# Side-chain variants of a minibinder against a YceI-like protein

A tryptophan in a loop of the target is the most distinctive residue of this site, offering both a broad aromatic face and a hydrogen-bonding group. The target is a lipid/polyisoprenoid-binding YceI-like domain-containing protein from Chloroflexota, possibly a single domain of it, and its partner is a 92-residue minibinder. All structures and outcomes here are computational predictions, not experimental observations.

Target sequence: MSWKIDSAHSEINFSVRHLMVSNVRGRFERFSGVVNFDEENPQNSSVEVQIEAASINTREPQRDAHLRSPDFLNADQFPYLMFKSKRIEVLDDSHGRIIGDLTIRDVTREVVLDVVYNGKVKSPFGFTTAGFSASTKINRKDWGLVWNVALETGGVLVGEEINIQIEVELIHEQETEQAAAG

Starting design: EYSKDELAEKLEQALSDKNSIPKGVEYDEKEGGFRLLLLFSTEKAARAYIERIRGLNKRYKLQRVRDTNGKIFWLLEVRFFLTEEEVLEAAQ

Structure prediction before any mutation:
Amino acid sequence: MSWKIDSAHSEINFSVRHLMVSNVRGRFERFSGVVNFDEENPQNSSVEVQIEAASINTREPQRDAHLRSPDFLNADQFPYLMFKSKRIEVLDDSHGRIIGDLTIRDVTREVVLDVVYNGKVKSPFGFTTAGFSASTKINRKDWGLVWNVALETGGVLVGEEINIQIEVELIHEQETEQAAAG
Amino acid sequence: EYSKDELAEKLEQALSDKNSIPKGVEYDEKEGGFRLLLLFSTEKAARAYIERIRGLNKRYKLQRVRDTNGKIFWLLEVRFFLTEEEVLEAAQ
Repeated sequence: MSWKIDSAHSEINFSVRHLMVSNVRGRFERFSGVVNFDEENPQNSSVEVQIEAASINTREPQRDAHLRSPDFLNADQFPYLMFKSKRIEVLDDSHGRIIGDLTIRDVTREVVLDVVYNGKVKSPFGFTTAGFSASTKINRKDWGLVWNVALETGGVLVGEEINIQIEVELIHEQETEQAAAG
Repeated sequence: EYSKDELAEKLEQALSDKNSIPKGVEYDEKEGGFRLLLLFSTEKAARAYIERIRGLNKRYKLQRVRDTNGKIFWLLEVRFFLTEEEVLEAAQ
């Protein structure tokens, strides 16, 4: 099984709620990884991804610089976020969970990704594309990302919950696909 | 033509300031106006920004705040009362 991540058609997005204003949204522009997708036995699959911390992009240069600083990702010292799957649970034909370890800076914590399999499409150019959507919510304090500002009203400026949305396309070269169809 | 969310993003970008960290923007449906939050490291930079936007229809509140490391910042909340046309003009 040699499925590969199609970075051009994959996205890692996040959002953070600010209590006084709407969500701040962003993405990581550069990432890579190894996926072993076992189509016949999905629970035997595995994922390992690294994400360039400095590729964070919220479309505001001053905000991005702050997110790369020691107050947040500290990208000069910790150039990569890392995810490594430990277990995959199959819920039905299109839904599952990936349980794995997420490392941000020097802290590793277990997270659960809720995964939807969107199906596959056979290309006229001889390869197959499979699509997945994944999501989770994390509390940034669990990784020591505690920067905030206290407000006169008793609340804080930056929310603790990070919403993560991932869209992934995988590519498989076709010659094994016809043998597996039987 | 533009949604309130799209206008808010255009306004944040048009009224950004190299001496501030923008902390978000929204249109306030209840009270009206576009609310913009900016974090400045000095009062002087915040006051200069306020002077630069003096010609726009707005209300603001400037407060001294402290981050989790004890560092002092100046948080500016500005509510802009602008029409779609005025937002687009500012974005040019």

At the start, binder Lys23, Leu39, Asp67 and Thr68 surround that tryptophan, target Trp147. Binder Ile21 rests against target Arg63 and His66 on a helix, while binder Glu26 and Leu37 meet target Val21.

## Round 1: F73W and L75I

Both substitutions lie in the binder's fourth strand, where Phe73 grazes target Trp147 and Leu75 just reaches target Leu151. The pair comes out ahead in the prediction and becomes the working design.

Binder Trp73 now packs against target Trp147, and Ile75 against target Val149. Elsewhere, binder Lys23 gains a backbone hydrogen bond to target His18. Fuller nonpolar coverage of the loop may explain the gain, though neither substitution can take sole credit.

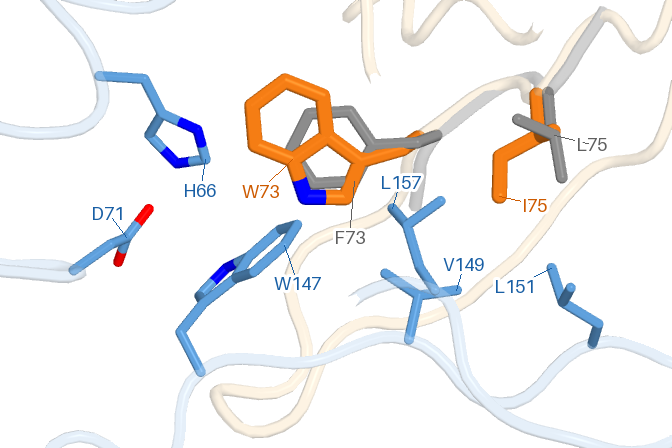
L75I and F73W, with old side chains gray, new ones orange, and target His66, Asp71, Trp147, Val149, Leu151 and Leu157 blue. In every panel, a dashed line is a polar contact in that particular model; the text counts only contacts that most of the models share.

## Round 2: S20A and V25P

Ser20, in a binder loop, lightly touches target Gln62, and Val25, in the first strand, brushes target Ser22. The variant scores about level with the working design and is not kept. Alanine and proline make the same faint contacts.

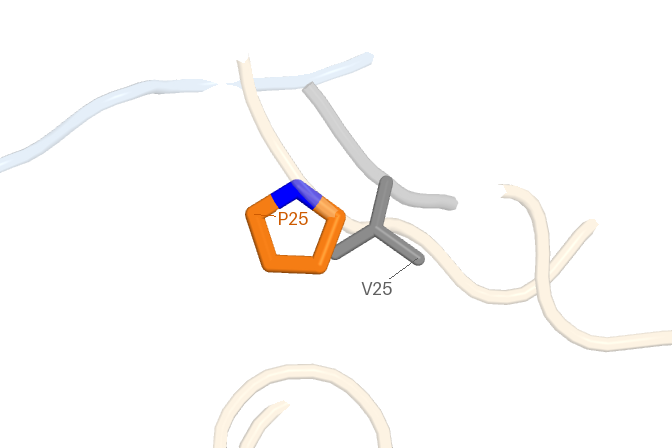
V25P, with no target residue close enough to draw.

## Round 3: R35A and Q63N

Arg35 in the binder's second strand skims target Leu19 and Val21, while Gln63 in the third lies against target Glu152. Together the substitutions are computed to be strongly unfavorable and are dropped.

The binder can no longer be placed reliably. The shorter asparagine may fall short of target Glu152, but the alanine could also be responsible.

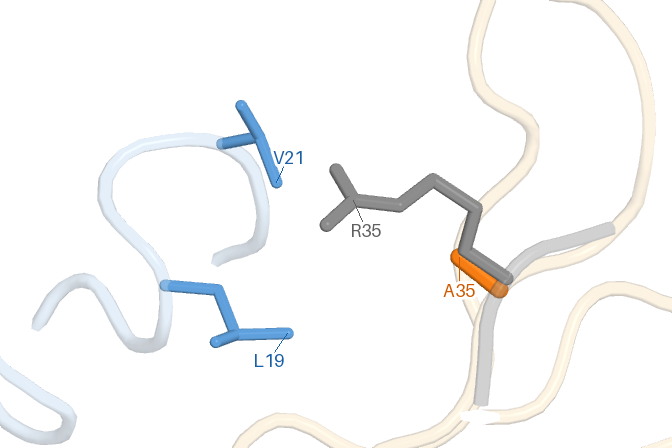
R35A, laid onto the earlier design's pose, with target Leu19 and Val21.

## Round 4: E9W and D67V

Glu9 in the binder's first helix forms a salt bridge with target Arg59. Asp67 in its third strand packs against target Trp147 and hydrogen-bonds to it, close to the like charge of target Asp71. This variant scores far below the working design.

No trustworthy complex emerges. Both substitutions remove a carboxylate with a specific partner, and either loss could outweigh any relief of repulsion.

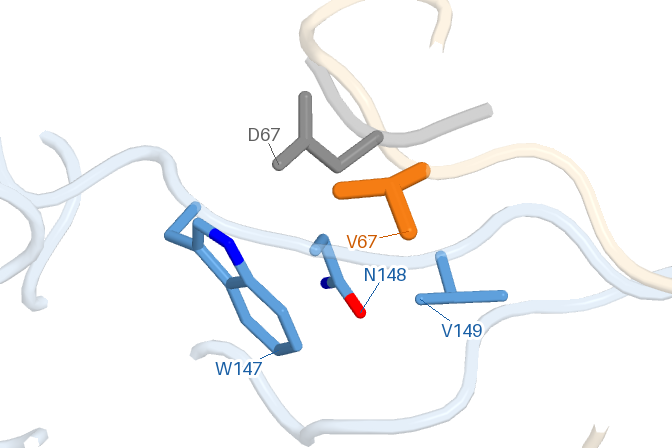
D67V beside target Trp147, Asn148 and Val149.

## Round 5: V25P

Proline alone replaces binder Val25, which has only a glancing contact with target Ser22. The substitution is expected to hurt badly, and valine stays.

Pro25 finds no steady partner. Binder Glu12 loses its salt bridge to target Arg63, and binder Lys23 its hydrogen bonds to target His18 and His66. The binder may have shifted, but the contacts do not explain why proline is tolerated alongside S20A.

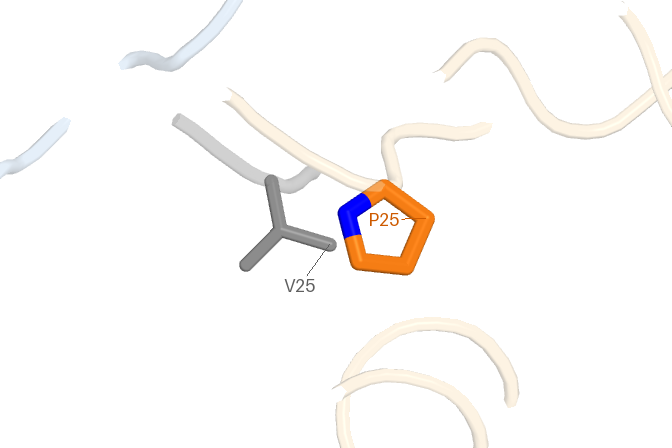
V25P, with no target residue within drawing range.

## Round 6: R35Q

Binder Arg35, at the fringe of target Leu19 and Val21, becomes neutral glutamine. The prediction is essentially unchanged, and the working design stands. Gln35 only brushes target Val21, suggesting that the positive charge contributes little here.

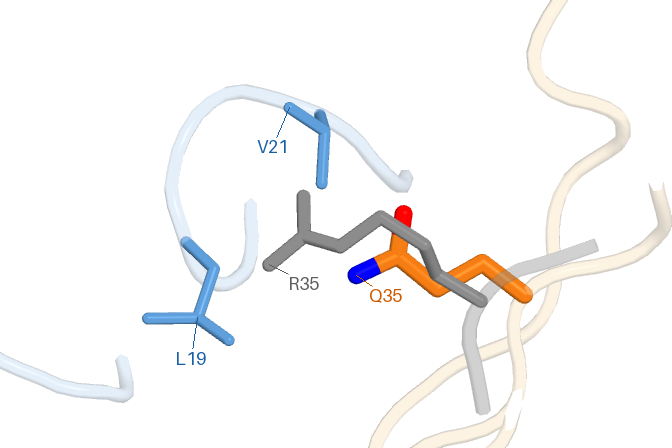
R35Q near target Leu19 and Val21.

## Round 7: L37M

Leu37 in the binder's second strand sits against target Leu19 and Leu157. Methionine scores about the same and is not adopted. It packs against target Leu19 alone, so a similarly sized nonpolar side chain seems sufficient.

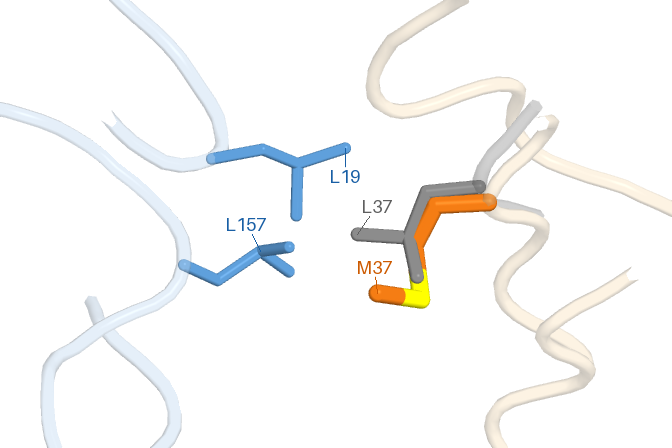
L37M with target Leu19 and Leu157.

## Round 8: K23M

Lys23 in the binder's first strand lies along target Trp147 and Leu157, hydrogen-bonding to target His66 and, through its backbone, to target His18. Methionine is computed to be favorable and enters the working design.

Met23 keeps the backbone bond and packs against target His18 and Leu157, while binder Gln63 gains a hydrogen bond to target Glu152. These largely nonpolar surroundings probably suit an uncharged chain, even without the bond to target His66.

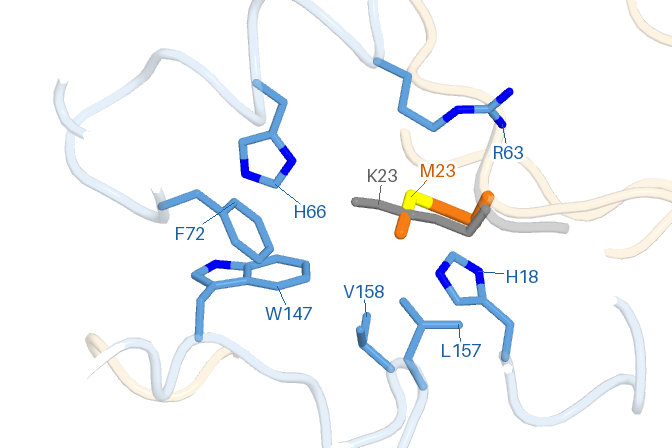
K23M among target His18, Arg63, His66, Phe72, Trp147, Leu157 and Val158.

## Round 9: S20A, R35E, V65I and R66Y

Binder Ser20 grazes target Gln62, and binder Arg35 now lacks a steady partner. In the binder's third strand, Val65 rests on target Val149, and Arg66 skims target Val149 and Ala150. The combination comes out roughly even and is set aside.

Each replacement touches the target much as its predecessor does. New contacts from binder Lys18 to target Gln62 and binder Pro22 to target Arg63 bring no evident net benefit.

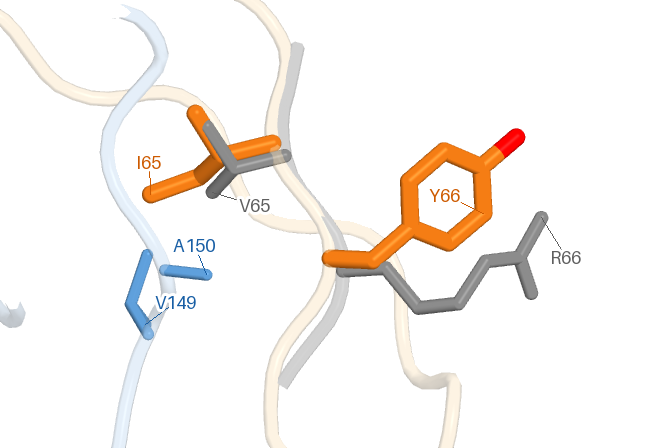
V65I and R66Y beside target Val149 and Ala150.

## Round 10: S20A, V25P, E26G and R35Q

Binder Ser20 brushes target Gln62, Val25 brushes target Ser22, and Glu26 just reaches target Val21 and Ser22. Binder Arg35 has no stable contact. This set scores above the working design and replaces it.

Pro25 forms a backbone-to-backbone hydrogen bond with target Asn23. Gln35 packs against target Val21 and hydrogen-bonds to target Ser22, while Ala20 and Gly26 remain peripheral. Binder Asp5 gains a salt bridge to target Arg25, although binder Gln63 loses a hydrogen bond to target Glu152.

Flexible glycine may let the neighboring proline settle against the target strand, which would fit proline's failure to help in rounds 2 and 5. E26G is not tested alone, however.

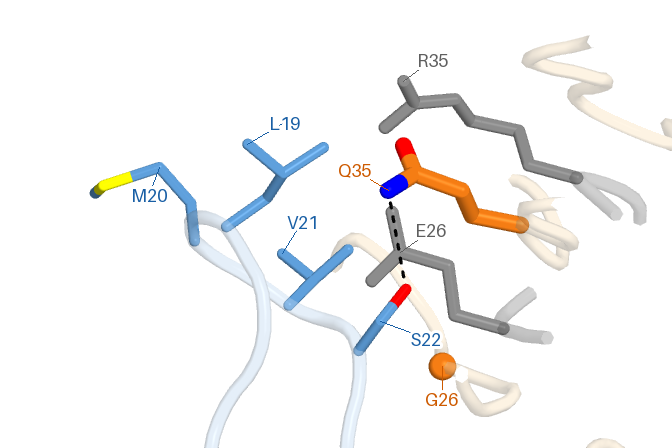
R35Q and E26G with target Leu19, Met20, Val21 and Ser22.

## Round 11: G26V and D67F

Binder Gly26 lightly touches target Val21 and Ser22, and binder Asp67 holds its hydrogen bond to target Trp147. The pair falls far behind in the prediction and is discarded.

There is no dependable pose to inspect. Valine may restrict the backbone beside the proline, and phenylalanine cannot replace aspartate's side-chain hydrogen bond.

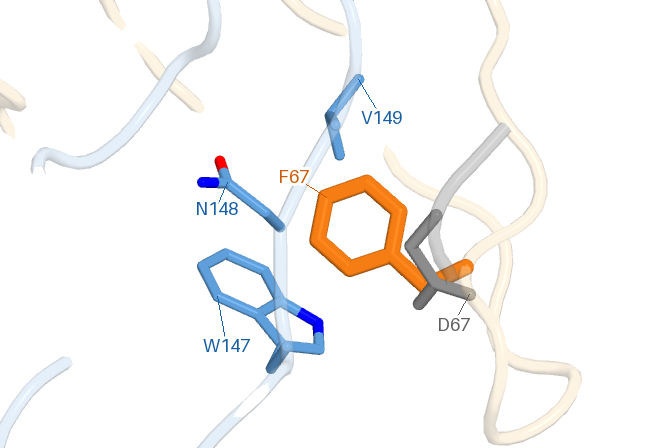
D67F beside target Trp147, Asn148 and Val149.

## Round 12: I75L

Binder Ile75, now resting on target Leu157, returns to leucine. The substitution is expected to help and is carried forward.

Leu75 keeps that contact, and binder Arg66 gains a backbone-to-backbone hydrogen bond with target Ala150. Leucine's different branching may let the sheet sit better against the loop. This hints that F73W drives the gain in round 1, though the surrounding sequence has since changed.

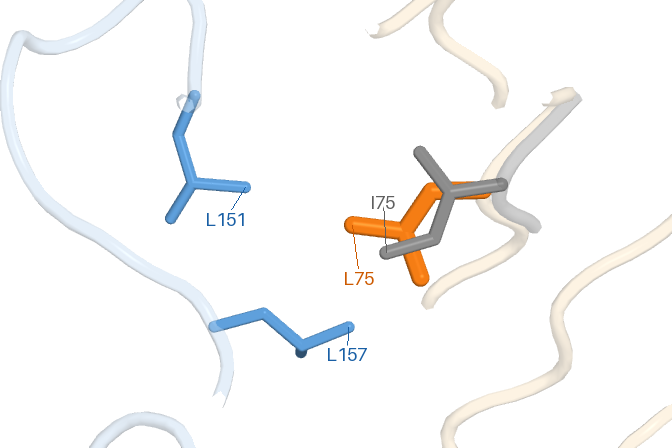
I75L near target Leu151 and Leu157.

## Round 13: D28W

Asp28 in the binder's first strand lies against target Val21. Tryptophan here scores far below the working design, so aspartate stays.

Trp28 makes no lasting target contact. Some packing appears elsewhere, but the salt bridges from binder Asp5 and Glu9 to target Arg25 and Arg59 disappear. The bulky ring probably forces a different seating.

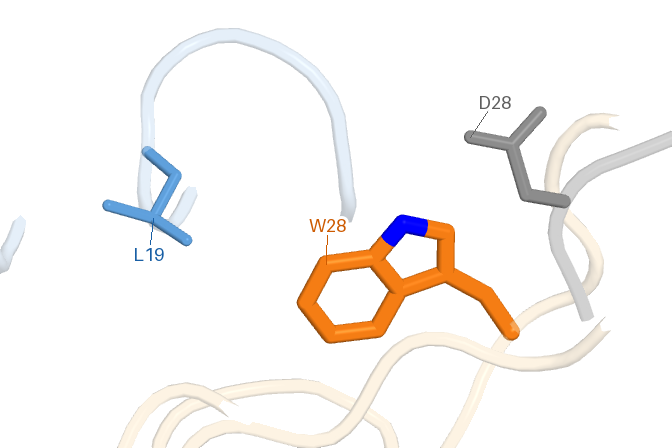
D28W with target Leu19, the old binder laid onto the new pose.

## Round 14: I21A and D67L

Ile21 in the binder's first strand packs against target Arg63 and His66, while binder Asp67 engages target Trp147. The prediction puts this variant far behind, and it is not kept.

Its placement on the target is uncertain. Alanine would give up helix packing, and leucine, though close to aspartate in shape, lacks its hydrogen-bonding oxygens. Either could account for the drop.

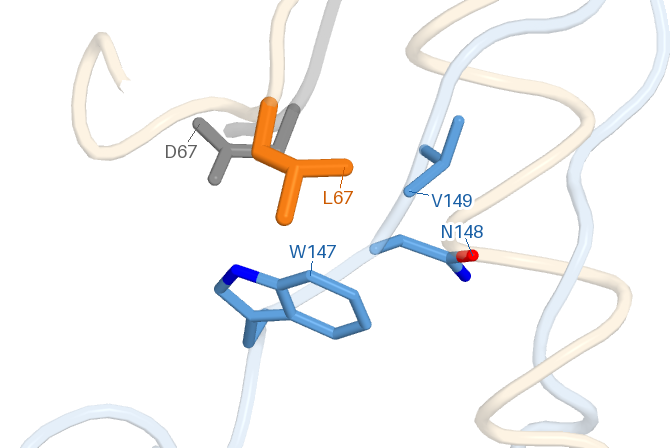
D67L, laid onto the earlier design's pose, with target Trp147, Asn148 and Val149.

## Round 15: R66L

Binder Arg66 pairs its backbone with that of target Ala150. Leucine is computed to be about neutral, leaving the working design unchanged. The pairing survives, plausibly because it needs no particular side chain, although binder Gln63 loses a hydrogen bond to the backbone of target Glu152.

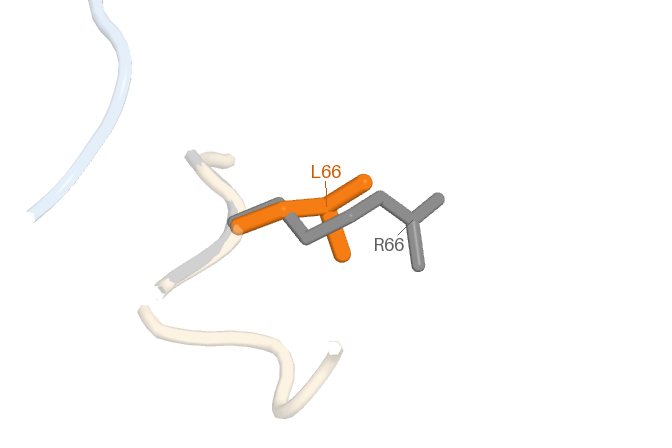
R66L, with no target residue near enough to show.

## Round 16: P25K

Binder Pro25, bonded backbone to backbone with target Asn23, becomes lysine. This is expected to hurt severely, and proline is retained.

The Lys25 backbone bonds to target Ser22 instead. Binder Gly24 loses its own bond to that serine, binder Asp28 leaves target Val21, and binder Asp5 parts from target Arg25. Next to glycine, proline's rigidity may keep this strand aligned.

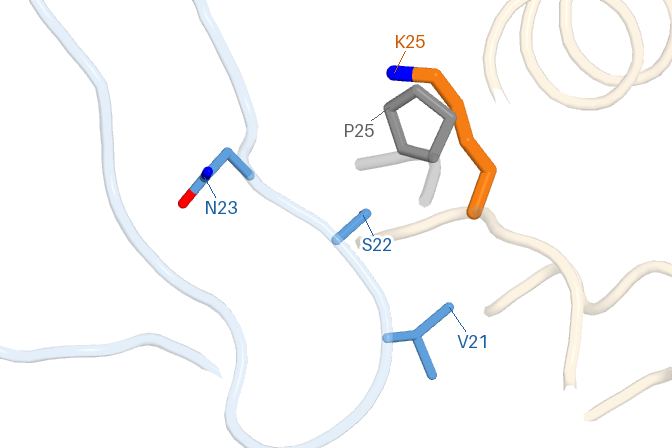
P25K with target Val21, Ser22 and Asn23.

## The final design and what the target wants

The best design is that of round 12, which scores far above the start and has a confidently predicted interface. It carries S20A, K23M, V25P, E26G, R35Q and F73W.

Final sequence: EYSKDELAEKLEQALSDKNAIPMGPGYDEKEGGFQLLLLFSTEKAARAYIERIRGLNKRYKLQRVRDTNGKIWWLLEVRFFLTEEEVLEAAQ

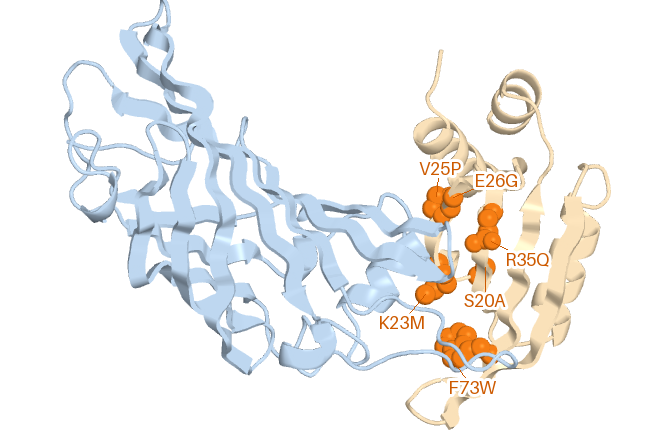
The whole final complex, with the target pale blue, the binder pale orange and side chains that differ from the start as orange spheres.

Around target Trp147 and Leu157, the predictions favor nonpolar binder side chains: methionine at 23 and leucine at 75, beside the unvaried Leu39. Binder Trp73 has a less certain role, since its packing does not persist in the final complex. Binder Arg66 and Thr68 hold the same loop through backbone bonds, with Asp67 hydrogen-bonding between them.

Along target Val21 to Asn23, the predictions favor binder Pro25, Gly26 and Gln35, introduced together with Ala20. Binder Ile21 covers the target helix, and acidic binder residues 5, 9 and 12 pair with target Arg25, Arg59 and Arg63. Binder position 37 tolerates methionine, and 66 leucine.

In the binder, the predictions disfavor tryptophan at 28, lysine at 25, and proline at 25 on its own. Every variant with a hydrophobic residue at 67 also falls far behind, as does R35A with Q63N, though each involves two substitutions whose effects cannot be separated.